Changes to a minibinder against an Hpt protein

The target is the Hpt protein from Sediminispirochaeta.

Target sequence: MRCMETIIHFDAAESALRLDRETLLMLLDAFFSTREDYIKPIKGAIESRDAEALRSEAHRLKGAANNLRVTKIGTLAQTLEKSSSDADPSLLLSTLEQIEVSFSAGEKELSVLKSEV

Starting binder sequence: SSNVLGIMLEKFLTLIDIIKENLDPEKAEDVLKEFSKEISELYKELRKGTSTKKIIKKMLKMFKKYIKKVKAAILEQEAEDQ

Predicted complex (target, then binder):
């Protein structure tokens, strides 16, 4: 029953973006609904050892996540973005797994936030 | 549909960044309130099944509109600083 970590910092996002609740929920829905558009290219970049693609795709995820105050995903994306070109792929994939877990946890939080309206 | 939704998200977040980075907080708030309403309306159209082509056209029109508003607001800020 214990929540380990909040994924969506909703009040912070609402304040930072200056959007009403309904619009912010729509943008969050869009972010979580398109998770594979972030995960697949990152995974491909890691598996092909393409450090430039990894940096670019991780930067894209970081930007979207941080703007929406989904900061754990943003922090994990920054770890991938800043990784060295010779980083161990198994470590990079472990970081991606944490991103996937965080997406899944955030989807549950979003479902709850939507039901509170 | 997923492709359109992702494009829309990233374009809107980009525009929000542009507004926040270029305008004083008070002017940014005014612009963002208006933009928020238009985001909501376009998202509702997407959910109703409006064609991809129409959604993209409206999104580009919104982008042009808000870039113009940001430029106008920047000029107002510069005039107020003199």
């Amino acid at each position: 029953m214990r929540c380990m970590e909040t994924i969506i910092h909703f009040d912070a996002a609402e304040s930072a973006l200056r959007l009403d609740r309904e619009t912010l929920l729509m943008l969050l829905d869009a972010f979580f609904s398109t998770r594979e558009d972030y995960i697949k290219p990152i995974k491909g970049a890691i598996e092909s050892r393409d450090a430039e693609a990894l940096r670019s795709e991780a930067h894209r995820l970081k930007g979207a996540a941080n703007n929406l105050r989904v900061t754990k995903i943003g922090t994990l994306a920054q770890t991938l973005e800043k990784s060295s070109s010779d980083a161990d792929p198994s470590l990079l994939l472990s970081t991606l797994e944490q991103i996937e877990v965080s997406f899944s946890a955030g989807e549950k939080e979003l479902s709850v936030l939507k039901s509170e309206v | 549909s997923s492709n359109v939704l992702g494009i829309m998200l990233e374009k809107f977040l980009t525009l929000i960044d542009i507004i926040k980075e270029n305008l004083d907080p008070e002017k940014a708030e005014d612009v963002l309130k208006e933009f928020s309403k238009e985001i909501s309306e376009l998202y509702k159209e997407l959910r109703k099944g409006t064609s991809t082509k129409k959604i993209i056209k409206k999104m580009l029109k919104m982008f042009k509109k808000y870039i113009k508003k940001v430029k106008a607001a920047i000029l107002e800020q510069e005039a107020e600083d003199q």

All structures and outcomes here are computed predictions, and none has been tested by experiment.

1. The first candidate is E29D/S36Q/R47K, all in the binder's second helix. E29 grazes target R18, S36 hydrogen-bonds to target T23, and R47 has no lasting contact. With these changes, predicted affinity rises, and the candidate becomes the best design so far. Binder D29 forms a salt bridge with target R18, and binder K47 forms one with target D29. The longer Q36 still bonds to T23, lies against target L19 and T23, and hydrogen-bonds to the backbone of target D20. The added polar contacts probably help, though their contributions cannot be separated.

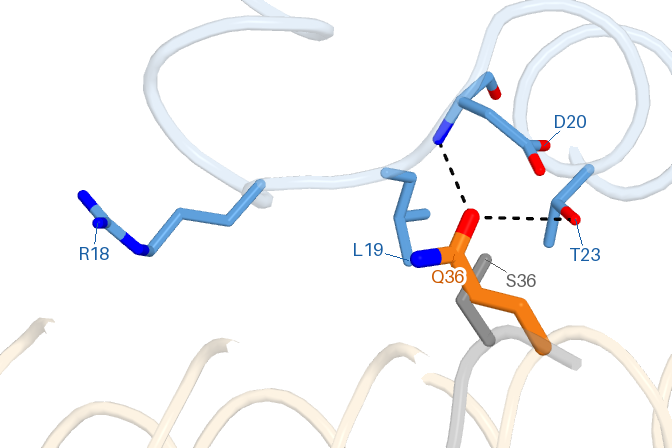
S36Q, with the old side chain in gray, the new one in orange, and target R18, L19, D20 and T23 in blue. Throughout, dashed lines are the polar contacts of just the one model drawn; the description keeps to bonds found in a majority of the models.

2. L13M changes a leucine in the binder's first helix that rests against target A64, N67 and L68. In the prediction, L13M appears to compromise binding, so it is dropped. M13 keeps N67 and L68 but trades A64 for target L17. The branched leucine may fit this patch more snugly than a flexible methionine.

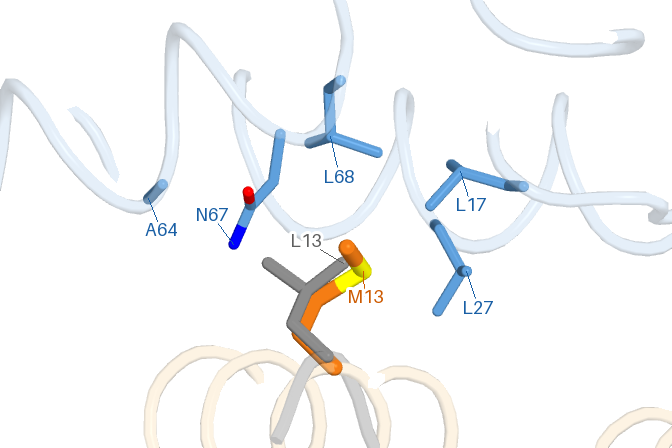
L13M beside target L17, L27, A64, N67 and L68.

3. L5A/L9Y/I16E/K20F runs along the first helix. L5 touches target A30 and T34; L9 touches target L27, A30 and F31; I16 touches target L17 and L19; and K20 meets L17 and hydrogen-bonds to the backbone of target A16. Summed up briefly, the predicted outcome is far worse, and nothing is kept. The binder can no longer be placed reliably, so its new contacts are unknown. Shrinking one hydrophobic side chain, enlarging another and putting a charge beside two target leucines could each be harmful.

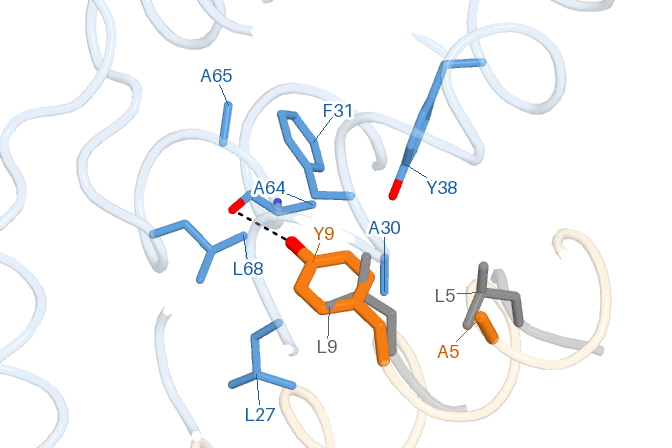
L9Y and L5A with target residues including L27, A30, F31 and Y38.

4. L9M/E10L/Q36M/Y43F spans the first two helices. L9 sits against target L27, A30 and F31, and E10 pairs with target R60. Q36 hydrogen-bonds to target T23 and the D20 backbone, while Y43 touches target M26 and bonds to target D29. This variant's modelled affinity probably sinks below that of the best design so far, and it is set aside. The binder docks differently: M9 loses F31, L10 meets target T34 and Y38, M36 meets target L17 and L19, and F43 meets target T23, M26 and L27. Removing a salt bridge and several hydrogen bonds may release the contacts that set the orientation.

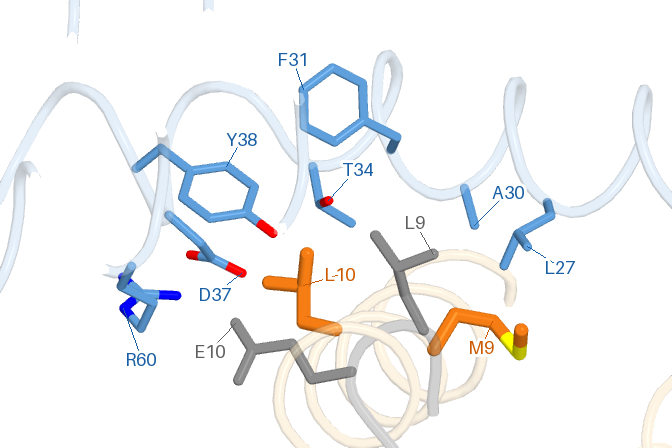
L9M and E10L with target L27, A30, F31, T34, Y38 and R60.

5. S40R replaces a second-helix serine that touches only target M26. The binder's computed affinity rises with this change, and it is carried forward. R40 keeps M26, forms salt bridges with target D20 and E22, and hydrogen-bonds to target T23. A long, positively charged side chain likely suits these two neighboring acids, which serine does not reach.

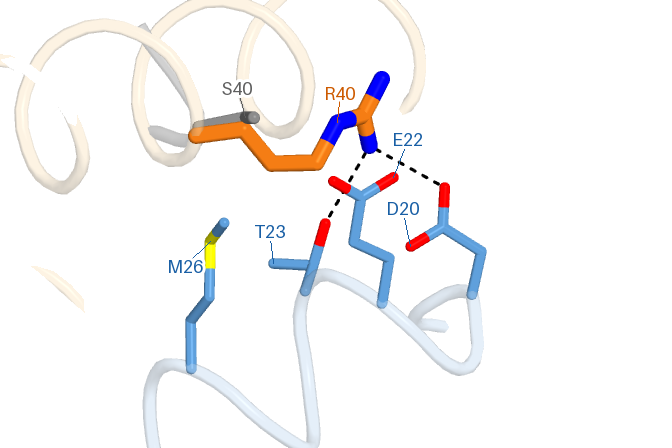
S40R beside target D20, E22, T23 and M26.

6. R40Y replaces that arginine, with its contacts to target D20, E22, T23 and M26. As modelled, R40Y appears to compromise binding severely, so R40 stays. Y40 touches and hydrogen-bonds to E22 alone. Binder Q36 gains a bond to the backbone of target R18, but target D29 loses its salt bridge to binder K47 and its packing with binder Y43. Since both serine and tyrosine trail arginine, charge and reach probably matter more here than bulk.

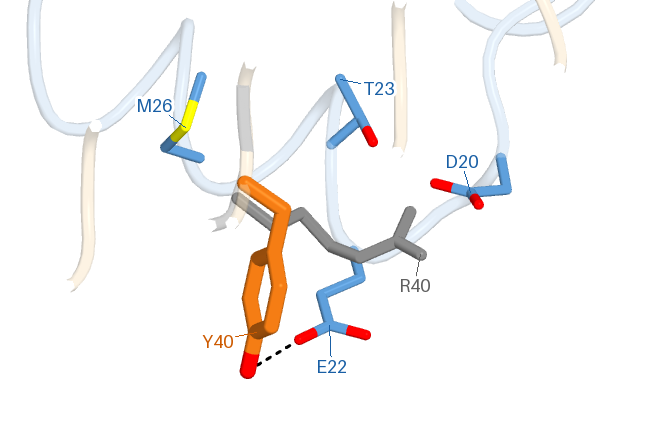
R40Y beside target D20, E22, T23 and M26.

7. S2N alters the binder's opening loop, where S2 brushes target T34 and D37. In a word, the prediction is neutral, and S2 is retained. N2 hydrogen-bonds to the backbone of target S33, but a bond near a chain end may be worth little more than the bond to water it replaces.

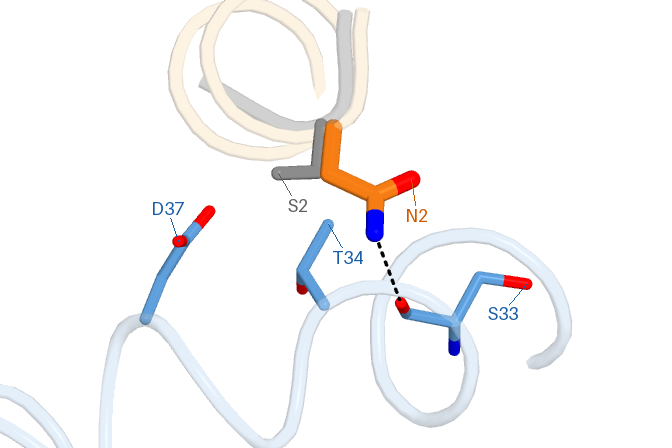
S2N near target S33, T34 and D37.

8. L13M/P25L/I39M combines one change in the first helix with two in the second. L13 contacts target A64, N67 and L68, P25 grazes target R18, and I39 touches target T23. This variant's predicted affinity probably stays level with the best design so far, and it is not adopted. M13 again loses A64, now adding target L17 and L27. L25 rests on R18, while M39 and binder F12 meet target M26. Binder E10 loses its bond to target Y38 and its packing on target R60, and binder R40 leaves M26. Because L13M alone is unfavorable, the other two changes may offset its cost.

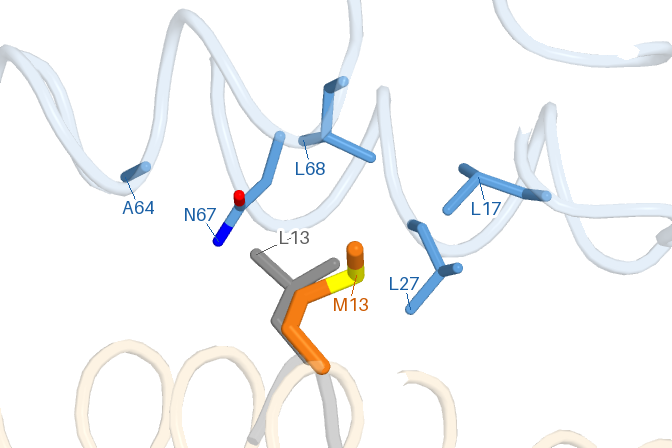
L13M among target L17, L27, A64, N67 and L68.

9. L5F puts an aromatic ring early in the first helix, where L5 lies against target A30 and T34. With this change the expected affinity falls, and L5 stays. F5 only skims target A30, S33 and T34, although binder L13 gains target L17. The rigid ring probably settles against this helical surface less well than leucine does.

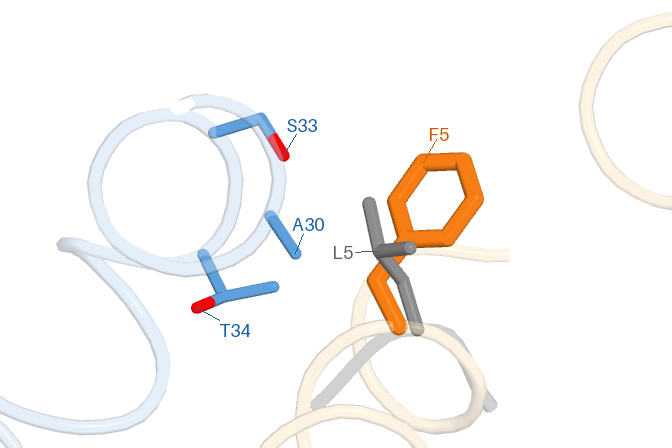
L5F near target A30, S33 and T34.

10. I16H/P25L/I39M/K64A involves all three binder helices. I16 touches target L19, P25 grazes target R18, I39 touches target T23, and K64, in the third helix, has no stable contact. According to the calculation, the set appears to boost binding, and all four changes are kept. H16 lies against target L17 and hydrogen-bonds to its backbone. L25 rests on R18, M39 brushes target M26, and binder A64 stays out of contact. Binder F12 gains L19 and T23, while binder E10, L13 and K20 lose contacts with target Y38, L68 and L17, respectively. The new backbone bond and packing may outweigh those losses, but no single change can be credited.

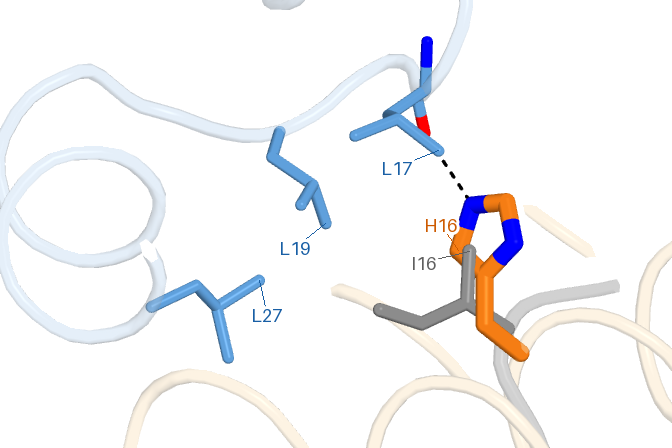
I16H beside target L17, L19 and L27.

11. V4P changes a valine near the start of the first helix that has no persistent target contact. The one-word verdict on predicted binding is better, and P4 joins the best design so far. It makes no steady contact either, but binder M8 now touches target M26. Proline is often tolerated in a helix's first turn and might adjust how this one begins; the contacts alone explain little.

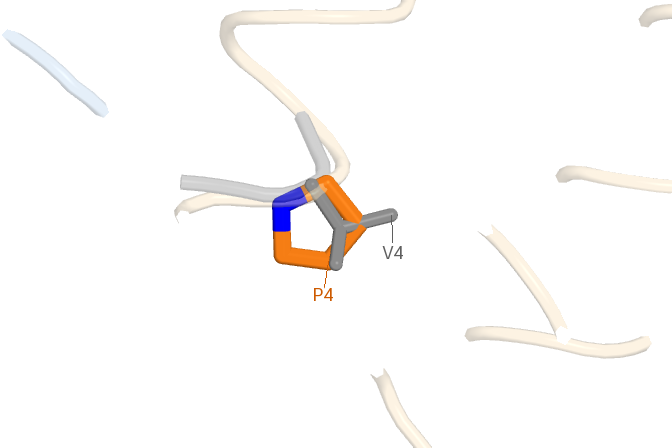
V4P, with no target residue close enough to be drawn.

12. S2N/M8L/K27R changes the opening loop and the first two helices. Of the old residues, only M8 has a steady partner, target M26. The modified binder's computed affinity holds steady, and the changes are left behind. L8 also touches M26, N2 and R27 stay clear of the target, and binder Y43 gains packing against target D29. Either hydrophobic side chain seems adequate at position 8.

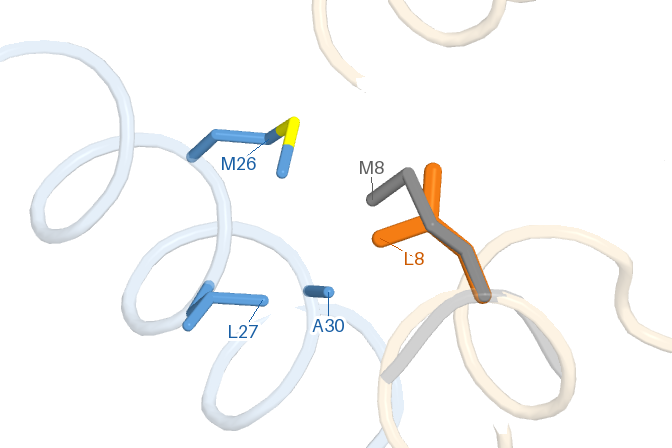
M8L beside target M26, L27 and A30.

13. M8Q/F12Q/Y43F alters three binder residues that touch target M26. F12 also covers target L19, T23 and L27, and Y43 hydrogen-bonds to target D29. In the model, the set appears to weaken binding greatly, and it is discarded. No dependable bound arrangement emerges. Polar glutamines probably suit this largely hydrophobic patch poorly, and F43 lacks the hydroxyl that bonds to target D29, but the three effects are not separated.

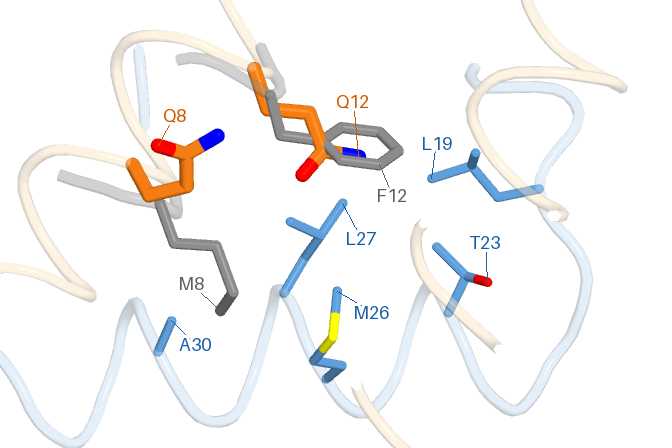
F12Q and M8Q with target L19, T23, M26, L27 and A30.

14. A72K adds a charge to the binder's third helix, where A72 has no regular target contact. Put in one word, the predicted effect is neutral, so A72 remains. K72 finds no partner either, which likely explains the indifference.

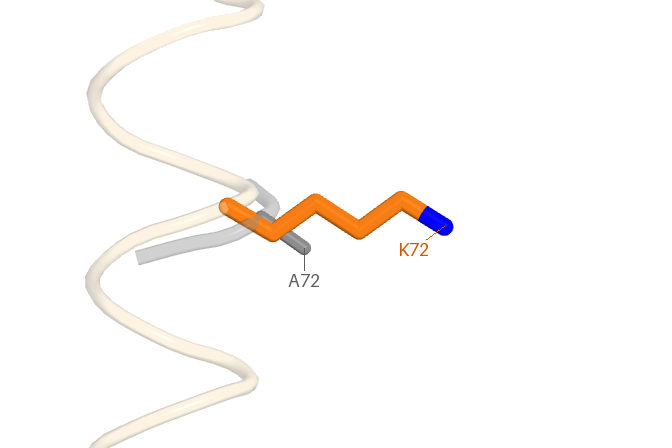
A72K, with no target residue near enough to be shown.

15. E10D/K20N/D29Y/L32Y makes two changes in each of the first two helices. E10 by now has no steady contact, K20 grazes target A16, binder D29 pairs with target R18, and L32 brushes target L17 and L19. This variant's expected affinity probably matches the best design so far, which stands. Binder D10 and N20 make no lasting contact, both tyrosines lie against R18, and Y32 touches L19 and bonds to the L17 backbone. Binder L23, D24 and Q36 gain contacts with R18, D24 through a salt bridge, while binder H16 loses its bond to L17 and binder L25 leaves R18. The candidate seems to swap one set of contacts for a comparable one.

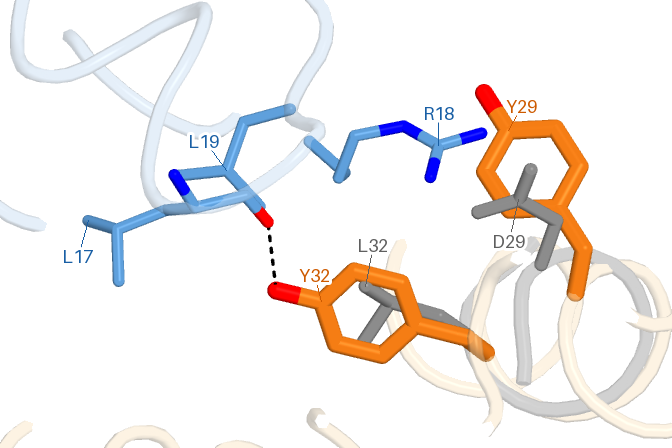
L32Y and D29Y beside target L17, R18 and L19.

16. L9F enlarges the first-helix leucine that sits against target L27, A30 and F31. With this change, predicted affinity falls sharply, and L9 is retained. F9 keeps those three partners and adds target A64 and L68, but binder L13 loses target A64 and binder R40 loses its packing on target T23. The ring may act as a wedge, touching more of the target while displacing other contacts.

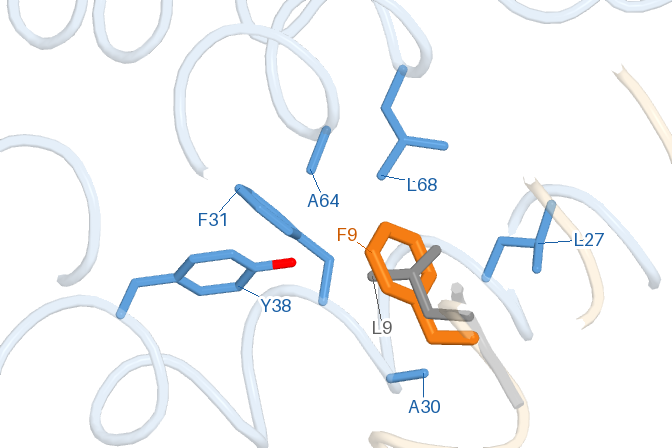
L9F among target L27, A30, F31, Y38, A64 and L68.

The best design overall is candidate 11, which carries V4P/I16H/P25L/E29D/S36Q/I39M/S40R/R47K/K64A. It is predicted to bind far better than the starting design, with a confidently modelled interface.

Final binder sequence: SSNPLGIMLEKFLTLHDIIKENLDLEKADDVLKEFQKEMRELYKELKKGTSTKKIIKKMLKMFAKYIKKVKAAILEQEAEDQ

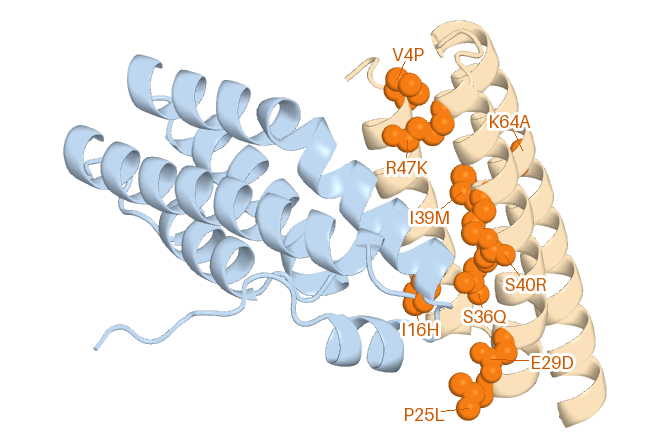
The whole final complex, with the target in pale blue, the binder in pale orange, and side chains that differ from the start as orange spheres.

On the binder's first helix, the predictions favor a hydrophobic face of closely matched size. Leucines at 5, 9 and 13 cover target L27, A30, F31, A64 and N67. F12 spans target L19, T23, M26 and L27, and methionine or leucine at 8 meets M26. H16 adds a hydrogen bond to the backbone of target L17, and proline is preferred to valine at 4 despite making no contact.

On the second helix, they favor polar side chains matched to the target's charges. The clearest case is R40, facing target D20 and E22. Other support comes only from combined changes: Q36 bonds to target T23 and the D20 backbone, Y43 and K47 engage target D29, and binder L25 and D29 meet target R18, where another arrangement does about as well.

The predictions argue against phenylalanine at binder position 5 and especially 9, methionine alone at 13, and giving up arginine at 40. Combinations that make the hydrophobic face polar, or strip the hydrogen-bonding groups from positions 36 and 43, also fare poorly. An added contact does not by itself raise predicted affinity, particularly when others are lost with it.